# Side-chain variants of a minibinder against a hydrogenase maturation protease

The starting design was a 67-residue minibinder that laid two helices against its target, a hydrogenase maturation protease from Methanomassiliicoccales.

Starting design: LTIIEIYEKMLKNMQEHLAFLEMLHAEIGNDEAYGYHRKDRLRFMREVKKQMRKTEKFLAEERRKAA

Target: MKASRLLLGIGSPIVCDDGLGFRVVEEIKNLNLPDLDTDQQSVSGLDLIEIMMDYKKVVVVDAIVTEKYPAGTVMLLQPEDFKNALHGTNPHETNIHMAIELGQRLFPGRMPKDIQFIAVEVSDVYTVTDVMTEDVEKAVPAAVQAVLKVLND

Predicted starting complex, target first:
Amino acid sequence: MKASRLLLGIGSPIVCDDGLGFRVVEEIKNLNLPDLDTDQQSVSGLDLIEIMMDYKKVVVVDAIVTEKYPAGTVMLLQPEDFKNALHGTNPHETNIHMAIELGQRLFPGRMPKDIQFIAVEVSDVYTVTDVMTEDVEKAVPAAVQAVLKVLND
Amino acid sequence: LTIIEIYEKMLKNMQEHLAFLEMLHAEIGNDEAYGYHRKDRLRFMREVKKQMRKTEKFLAEERRKAA
């Protein structure tokens, strides 16, 4: 049976800080919370529309590179805020906003009305490694707490 | 943006993502130091290609409706 809430982590576990979203989802999945589905996606394509359909609430966790905040800064953003954020080398963030807009136009009654974004400022989305930078690693507990707070709203 | 324009921008972003993955794979290939994520690299490349094909199909359908 599908839960009413979905936690969706975006990123790549093989490119340093871009693994942040996957990591936060894994931490929360281990808590076995009731009425919550989790998913991790490395490709922000049309499947995101189907993945998000029919959930009451979706929380998205993603790394961002704006160069406006210290690495490790955790932010709660709306989908439209991602539209206006500076986006250096993280192409999947652009597609998630577009996937949501497309889903709302094609399937207005099936897309969640409550979509929240938790973003973490990161500094290295280029280095081939499964180890995140120290500042981003230290931010994981705060990102987890931010997600838990939004899930319980 | 129109539906067609959204598909077009998503395809452009997927092309850039695939180019990054192909460059990464070409650079580190079968190097054993990076063997721990080779399966993920190949899987992500296949996933991007799959999403591009799906998006191209729907884009072609939308263009036919507009013709």
């Amino acid at each position: 049976m599908k839960a009413s809430r979905l936690l969706l982590g975006i990123g790549s576990p093989i490119v340093c800080d871009d693994g942040l979203g996957f990591r936060v989802v894994e931490e929360i999945k281990n808590l076995n919370l009731p009425d919550l589905d989790t998913d991790q996606q490395s490709v922000s394509g049309l499947d995101l529309i189907e993945i998000m359909m029919d959930y009451k609430k979706v929380v998205v966790v993603d790394a961002i590179v704006t160069e406006k905040y210290p690495a490790g800064t955790v932010m709660l953003l709306q989908p439209e805020d991602f539209k206006n954020a500076l986006h250096g080398t993280n192409p999947h963030e652009t597609n998630i906003h577009m996937a949501i807009e497309l889903g709302q136009r094609l399937f207005p009654g099936r897309m969640p009305k409550d979509i929240q974004f938790i973003a973490v400022e990161v500094s290295d989305v280029y280095t081939v490694t499964d180890v995140m930078t120290e500042d981003v690693e230290k931010a994981v507990p705060a990102a987890v707490q931010a997600v838990l707070k939004v899930l319980n709203d | 943006l129109t539906i067609i324009e959204i598909y077009e921008k998503m395809l452009k972003n997927m092309q850039e993502h695939l180019a990054f993955l192909e460059m990464l794979h070409a650079e580190i290939g079968n190097d054993e130091a990076y063997g721990y994520h080779r399966k993920d690299r190949l899987r992500f490349m296949r996933e991007v290609k799959k999403q591009m094909r799906k998006t191209e199909k729907f884009l072609a359908e939308e263009r036919r409706k507009a013709a």

On the binder's first helix, Ile3, Ile6, Tyr7 and Met10 covered a largely nonpolar patch around target Leu46, Met98 and Leu102, while Asn13 hydrogen-bonded to target Asn95. The second helix ran from target Ile14 and Val128, past the Ser42–Gly45 loop, to Leu46 and Asp47.

All structures and binding effects described here were computed, and none was measured. Each variant was made from the working design, meaning the best one up to that point, and compared with it. Replacements always refer to binder residues.

## 1. Gln51→Phe

Gln51, on helix 2, lay against target Gly45 and hydrogen-bonded to the backbone of Leu46 and Asp47 and to the Asp47 side chain. With phenylalanine there, predicted affinity fell sharply. The binder could not be placed reliably, probably because the bulky ring could make none of those bonds.

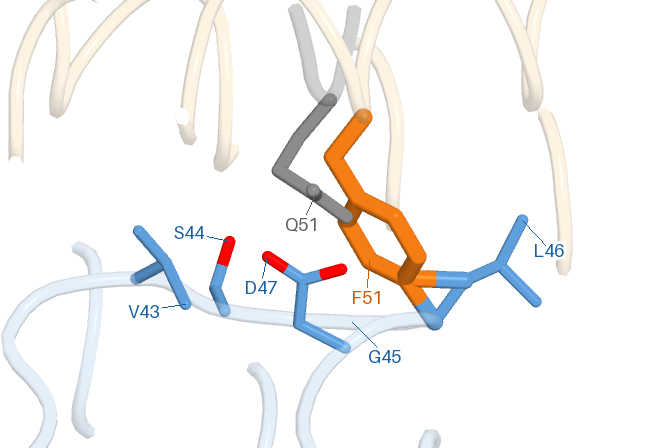
Gln51→Phe beside target Val43 through Asp47, with the old side chain in gray, the new one in orange and target residues in blue. Here and below, any dashes link polar atoms that lie close in one sampled model; only those that persist from model to model count as bonds in the text.

## 2. Phe44→Gln

Phe44, on helix 2, rested on target Pro13, Ile14 and Ser42. The calculation strongly favored glutamine, and this variant became the working design. Gln44 kept the contact with target Ser42 and hydrogen-bonded to Ser12. Elsewhere, the binder's Met10 backbone gained a hydrogen bond to target Asn95, and its Ile28 reached target Val128. A site flanked by serines plausibly suited an amide better than an aromatic ring.

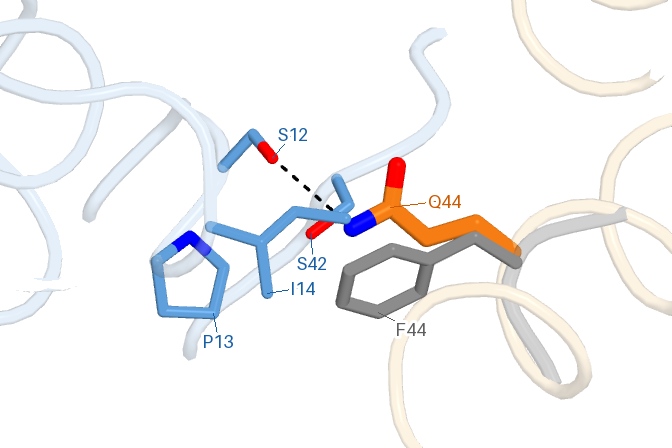
Phe44→Gln with target Ser12, Pro13, Ile14 and Ser42.

## 3. Ile6→Glu

Ile6, on helix 1, sat among target Met98, Glu101 and Leu102. By the model, the glutamate variant was far less likely to bind. No dependable arrangement of the complex emerged. The replacement probably cost nonpolar packing while bringing a negative charge close to target Glu101.

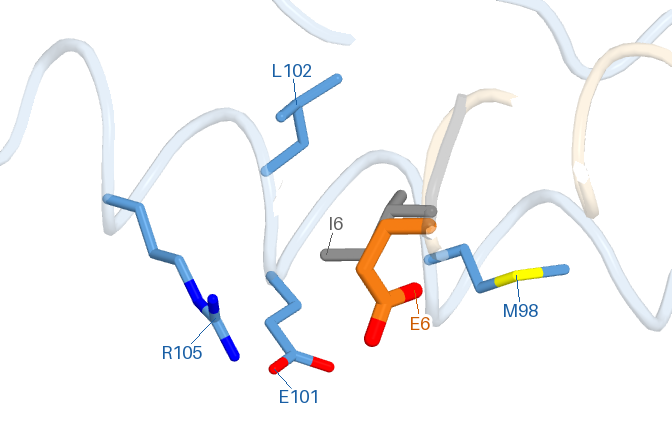
Ile6→Glu, overlaid on the earlier design's pose, with target Met98, Glu101, Leu102 and Arg105.

## 4. Tyr36→His

In the working design, Tyr36 on helix 2 had no consistent contact with the target. Histidine left predicted affinity about the same, so tyrosine stayed. His36 only grazed target Asp130, suggesting that neither ring contributed much.

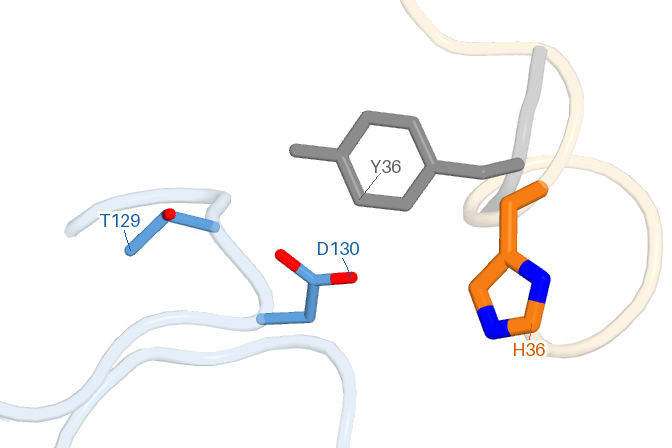
Tyr36→His near target Thr129 and Asp130.

## 5. Asn13→Tyr

Asn13, on helix 1, lay against target Asn95 and hydrogen-bonded to it. Predicted affinity was much lower with tyrosine. The ring contacted target Pro91 and Asn95, and binder Arg43 gained a hydrogen bond to target Ser42, but the bond from position 13 was gone. The new contacts apparently could not make up for a well-matched pair of amides.

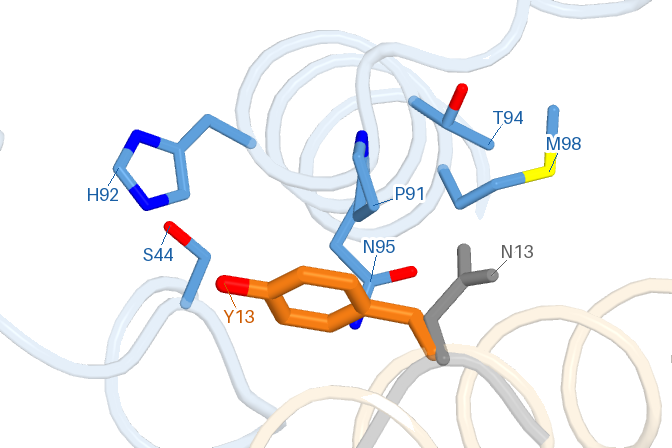
Asn13→Tyr with nearby target residues, including Pro91, Thr94 and Asn95.

## 6. Arg41→Ile

Arg41, on helix 2, made only glancing contact with target Ile14. Isoleucine was strongly disfavored by the calculation. The binder's placement became uncertain, and the slight original contact did not explain so large an effect.

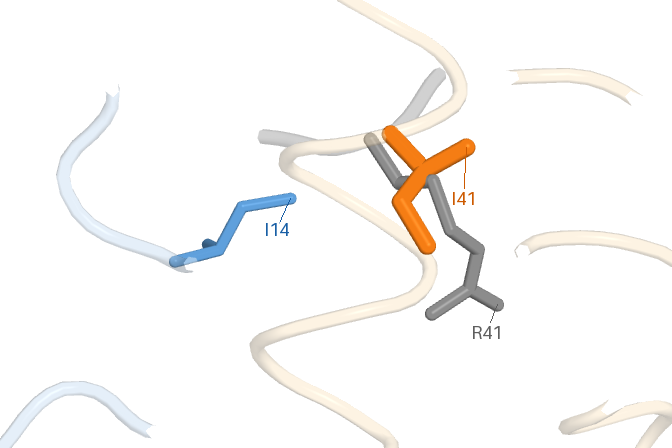
Arg41→Ile, overlaid on the earlier design's pose, beside target Ile14.

## 7. Met14→Leu

Met14, on helix 1, brushed target Ser44, Gly45 and Asn95. Predicted affinity rose with leucine, which joined Gln44 in the working design. Leu14 made similarly light contacts with target Val43, Ser44 and Asn95, so the contacts offered no clear explanation. A less flexible side chain that favors helices may have helped.

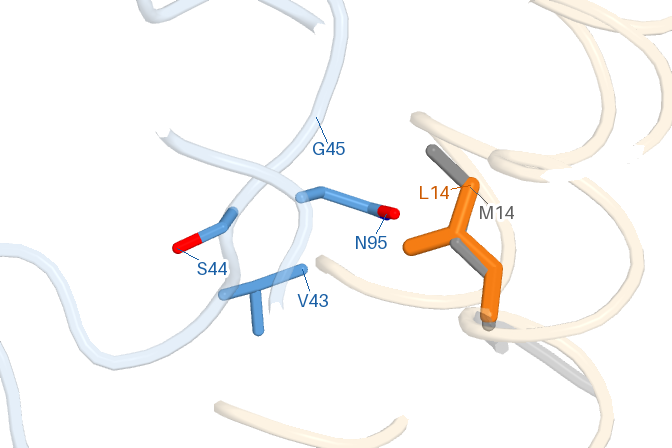
Met14→Leu with target Val43, Ser44, Gly45 and Asn95.

## 8. Leu1→Trp, Lys9→Val and Tyr36→Phe

The backbone of the N-terminal Leu1 hydrogen-bonded to target Arg105, Lys9 on helix 1 leaned on target Met98, and Tyr36 skimmed target Asp130. Together the replacements made little difference to predicted affinity, and none was kept.

Trp1 retained the backbone bond and reached target His87 and Met98, while Val9 made only faint contacts. Phe36 settled against target Ile14 and Val128 through Asp130, and binder Asn13 gained a bond to the backbone of target Pro91. Either these added contacts mattered little or gains and losses cancelled.

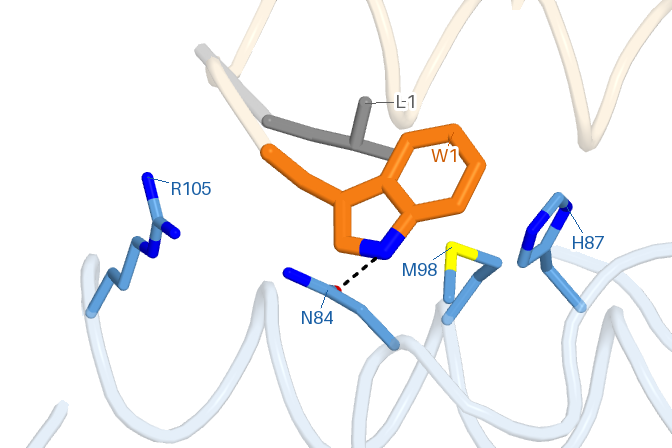
Leu1→Trp with target Asn84, His87, Met98 and Arg105.

## 9. Lys9→Ile, Glu16→Asp and Gln51→Leu

Lys9 touched target Met98, Glu16 on helix 1 had no steady target partner, and Gln51 hydrogen-bonded to target Leu46 and Asp47. Predicted affinity decreased for this combination.

Ile9 still met target Met98, and Asp16 stayed out of contact. Leu51 lay against target Val43 and Asp47 without the hydrogen bonds. Their loss was the likeliest cause, despite a new salt bridge from binder Lys54 to target Glu50, although this variant did not isolate it.

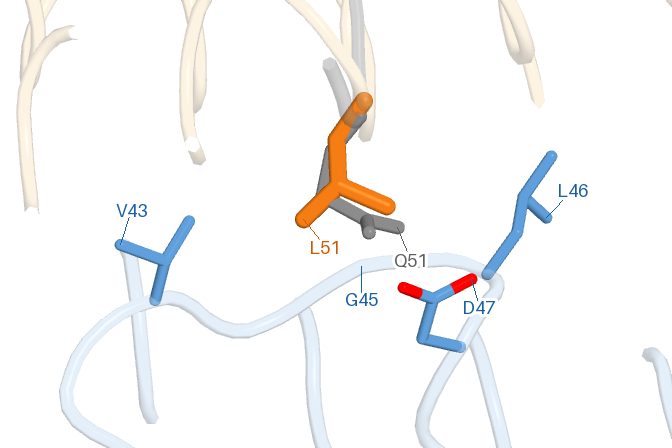
Gln51→Leu with target Val43, Gly45, Leu46 and Asp47.

## 10. Tyr7→Leu

Tyr7, on helix 1, covered target Leu46 and Leu102. The calculation had no clear preference between the two residues, and the working design stood. Leu7 contacted only target Leu102, while contacts appeared elsewhere, including binder Phe58 with target Leu106. A smaller nonpolar side chain seemed sufficient here.

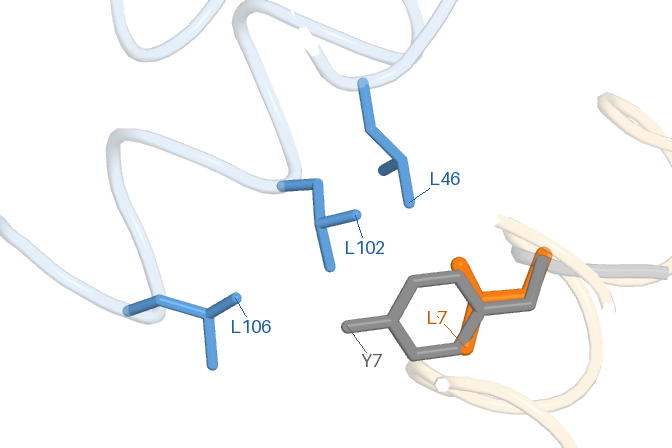
Tyr7→Leu with target Leu46, Leu102 and Leu106.

## 11. Tyr34→Arg

Tyr34, in the loop between the binder's helices, rested against target Val128. Predicted affinity held roughly steady with arginine, which was not adopted. Arg34 found no lasting target contact, but binder Leu24 now met target Val128 and may have compensated.

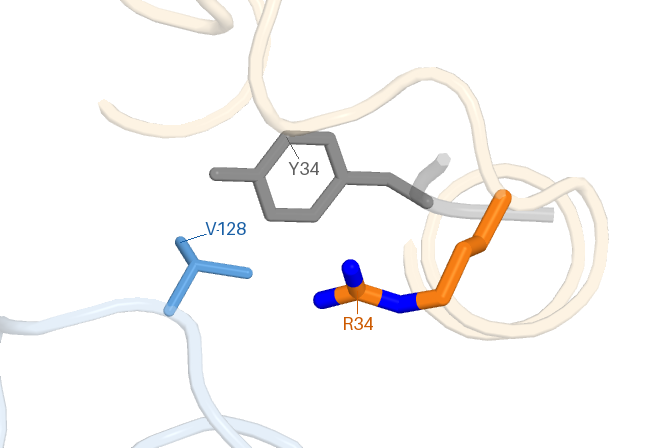
Tyr34→Arg beside target Val128.

## 12. Glu47→Met, Gln51→Arg and Phe58→Trp

On helix 2, binder Glu47 touched target Val43 and lay near the like charge of target Asp47. Gln51 held its hydrogen bonds, and Phe58 contacted target Leu46. The model made this variant far less likely to bind and gave it no trustworthy position on the target. Losing the Gln51 bonds would fit the earlier variants, but the other replacements could also have contributed.

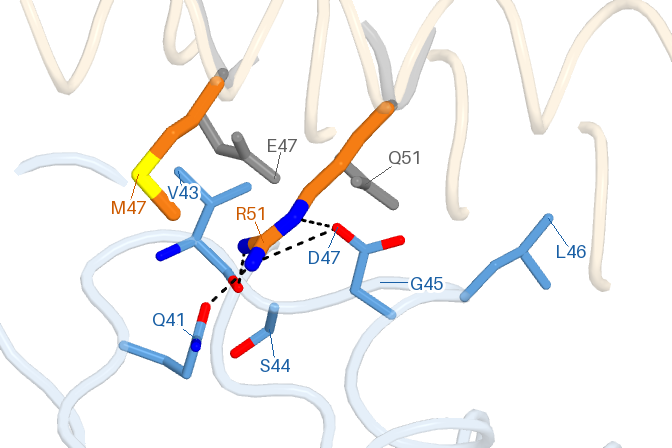
Gln51→Arg and Glu47→Met with target Gln41 and Val43 through Asp47.

## 13. Lys9→Ile, Val48→Thr and Gln51→Leu

Lys9 lay on target Met98, Val48 on helix 2 pressed against target Val43, and Gln51 bonded to target Leu46 and Asp47. Predicted affinity fell steeply.

Ile9 kept its contact, Leu51 again lacked the hydrogen bonds, and Thr48 scarcely reached target Val43. A salt bridge between binder Lys50 and target Asp47 also disappeared. The larger fall than in variant 9 hinted that polar threonine suited this nonpolar contact poorly, though the two variants also differed at binder position 16.

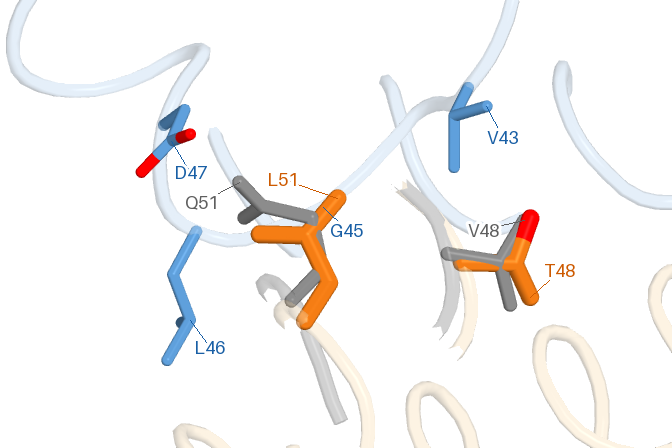
Gln51→Leu and Val48→Thr with target Val43, Gly45, Leu46 and Asp47.

## 14. Leu1→Gln, Phe20→Asn and Thr55→Trp

Leu1 bonded through its backbone to target Arg105, Phe20 on helix 1 grazed target Thr89, and Thr55 on helix 2 just reached target Leu46. The calculation heavily disfavored the combination, and the geometry of the complex was left in doubt. Tryptophan may have been too large for the space beside target Leu46, but its effect could not be separated from the others.

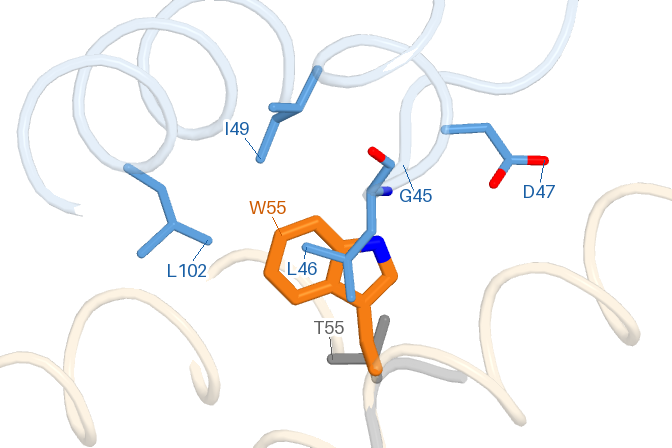
Thr55→Trp, overlaid on the earlier design's pose, with target Gly45, Leu46, Asp47, Ile49 and Leu102.

## 15. Tyr7→Leu, Lys9→Ile and Arg41→Ile

Tyr7 contacted target Leu46 and Leu102, Lys9 met target Met98, and Arg41 by now rested on target Ile14. Predicted affinity increased, and all three replacements entered the working design.

Leu7 touched both target leucines lightly, while Ile9 and Ile41 kept their predecessors' partners. Binder Leu1, Leu24 and Lys54 gained packing with target Met98, Val128 and Asp47, respectively. Nonpolar side chains may have suited target Met98 and Ile14 better than charged ones, but no single replacement could take the credit. Tyr7→Leu alone had been neutral, and Arg41→Ile alone had been strongly disfavored in an earlier working design. The contacts did not explain this dependence on context.

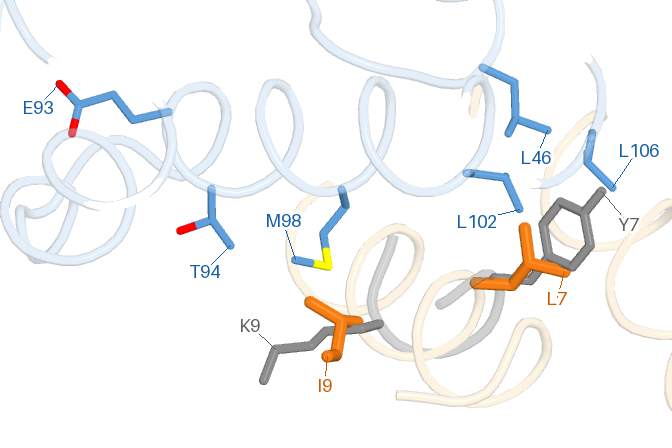
Lys9→Ile and Tyr7→Leu with target residues including Leu46, Met98, Leu102 and Leu106.

## 16. Leu7→Arg

Leu7 was in light contact with target Leu46 and Leu102. With arginine, predicted affinity was far lower, and the model could not settle on a bound position. Tyrosine and leucine had both been tolerated, so the likely problem was a charge among the target's leucines.

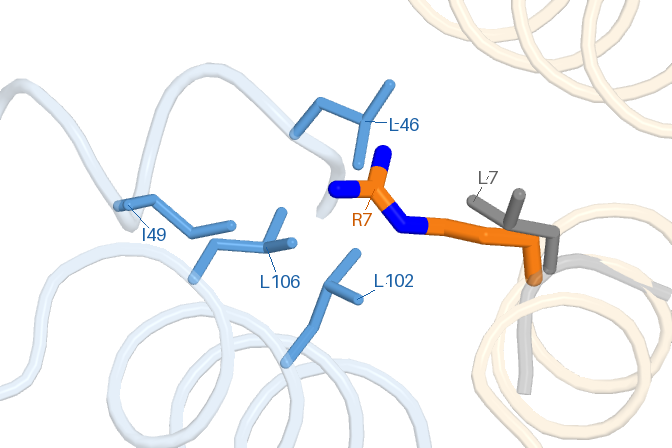
Leu7→Arg, overlaid on the earlier design's pose, with target Leu46, Ile49, Leu102 and Leu106.

## 17. Phe58→Met

Phe58 spanned target Leu46 and Leu106. The methionine variant was about as likely to bind, by the model, and phenylalanine remained. Met58 kept only the contact with target Leu46, which suggested that nonpolar cover mattered more than the ring itself.

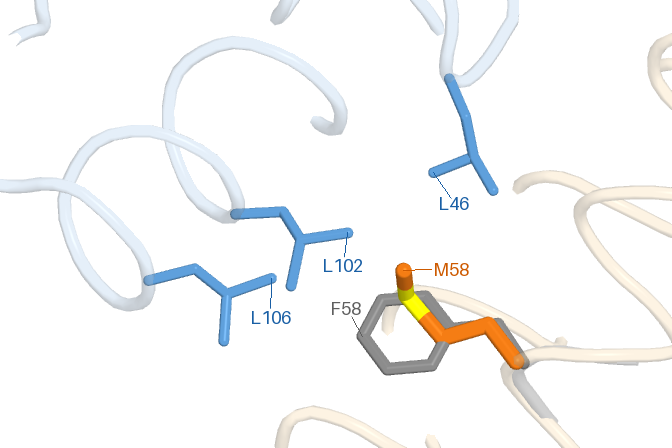
Phe58→Met with target Leu46, Leu102 and Leu106.

## 18. Lys54→Leu

Lys54, on helix 2, lay against target Asp47 and formed a salt bridge with it. Predicted affinity was essentially unchanged by leucine, so lysine was retained. Leu54 only brushed target Leu46 and Asp47. The bridge appeared dispensable, perhaps because binder Lys50 and Gln51 also engaged that aspartate.

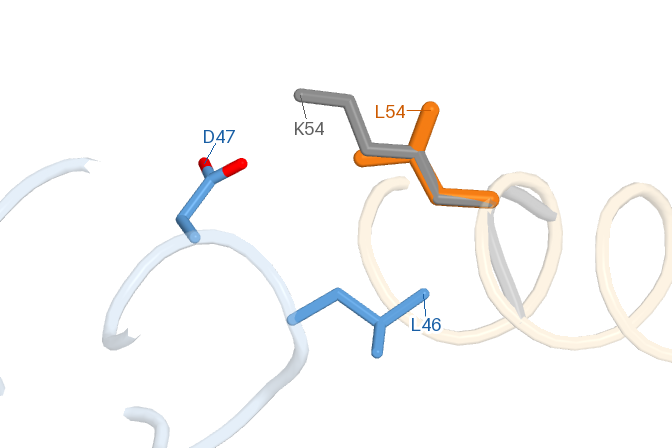
Lys54→Leu with target Leu46 and Asp47.

## The final design

The best design overall was variant 15, which carried Tyr7→Leu, Lys9→Ile, Met14→Leu, Arg41→Ile and Phe44→Gln. Its predicted affinity was far higher than that of the starting design, and its interface was modelled with confidence.

Final design: LTIIEILEIMLKNLQEHLAFLEMLHAEIGNDEAYGYHRKDILRQMREVKKQMRKTEKFLAEERRKAA

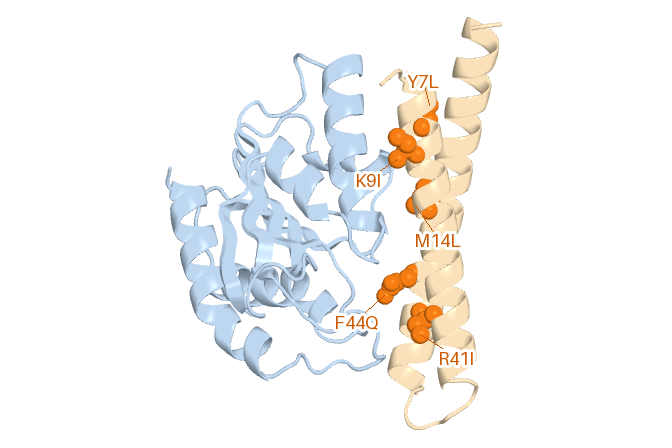
The whole final complex, with the target in pale blue, the binder in pale orange and side chains that differ from the start as orange spheres.

## What this target wants from a binder

The predictions favored amide side chains at three polar sites: binder Gln51 against target Asp47 and the adjoining backbone, Gln44 against target Ser12, and Asn13 against target Asn95. An aromatic ring was strongly disfavored at each, and every variant lacking Gln51 had lower predicted affinity.

Around these, the calculation favored nonpolar cover. Binder Ile3, Ile6, Ile9, Met10 and Phe58 covered the patch formed by target Leu46, Met98, Leu102 and Leu106. Binder position 7 accepted tyrosine or leucine, position 58 accepted phenylalanine or methionine, and leucine was preferred to methionine at 14. Binder Val48 met target Val43, while Leu24 and Ile28 met target Val128. Isoleucines at binder positions 9 and 41 were favored only in combination with each other and Leu7. The replacements tried at 34, 36 and 54 mattered little.

The predictions argued against charge at binder positions 6 and 7, and against trading the amide hydrogen bonds for bulk. On weaker evidence from combined replacements, they also disfavored a polar residue at 48 and a very large one at 55.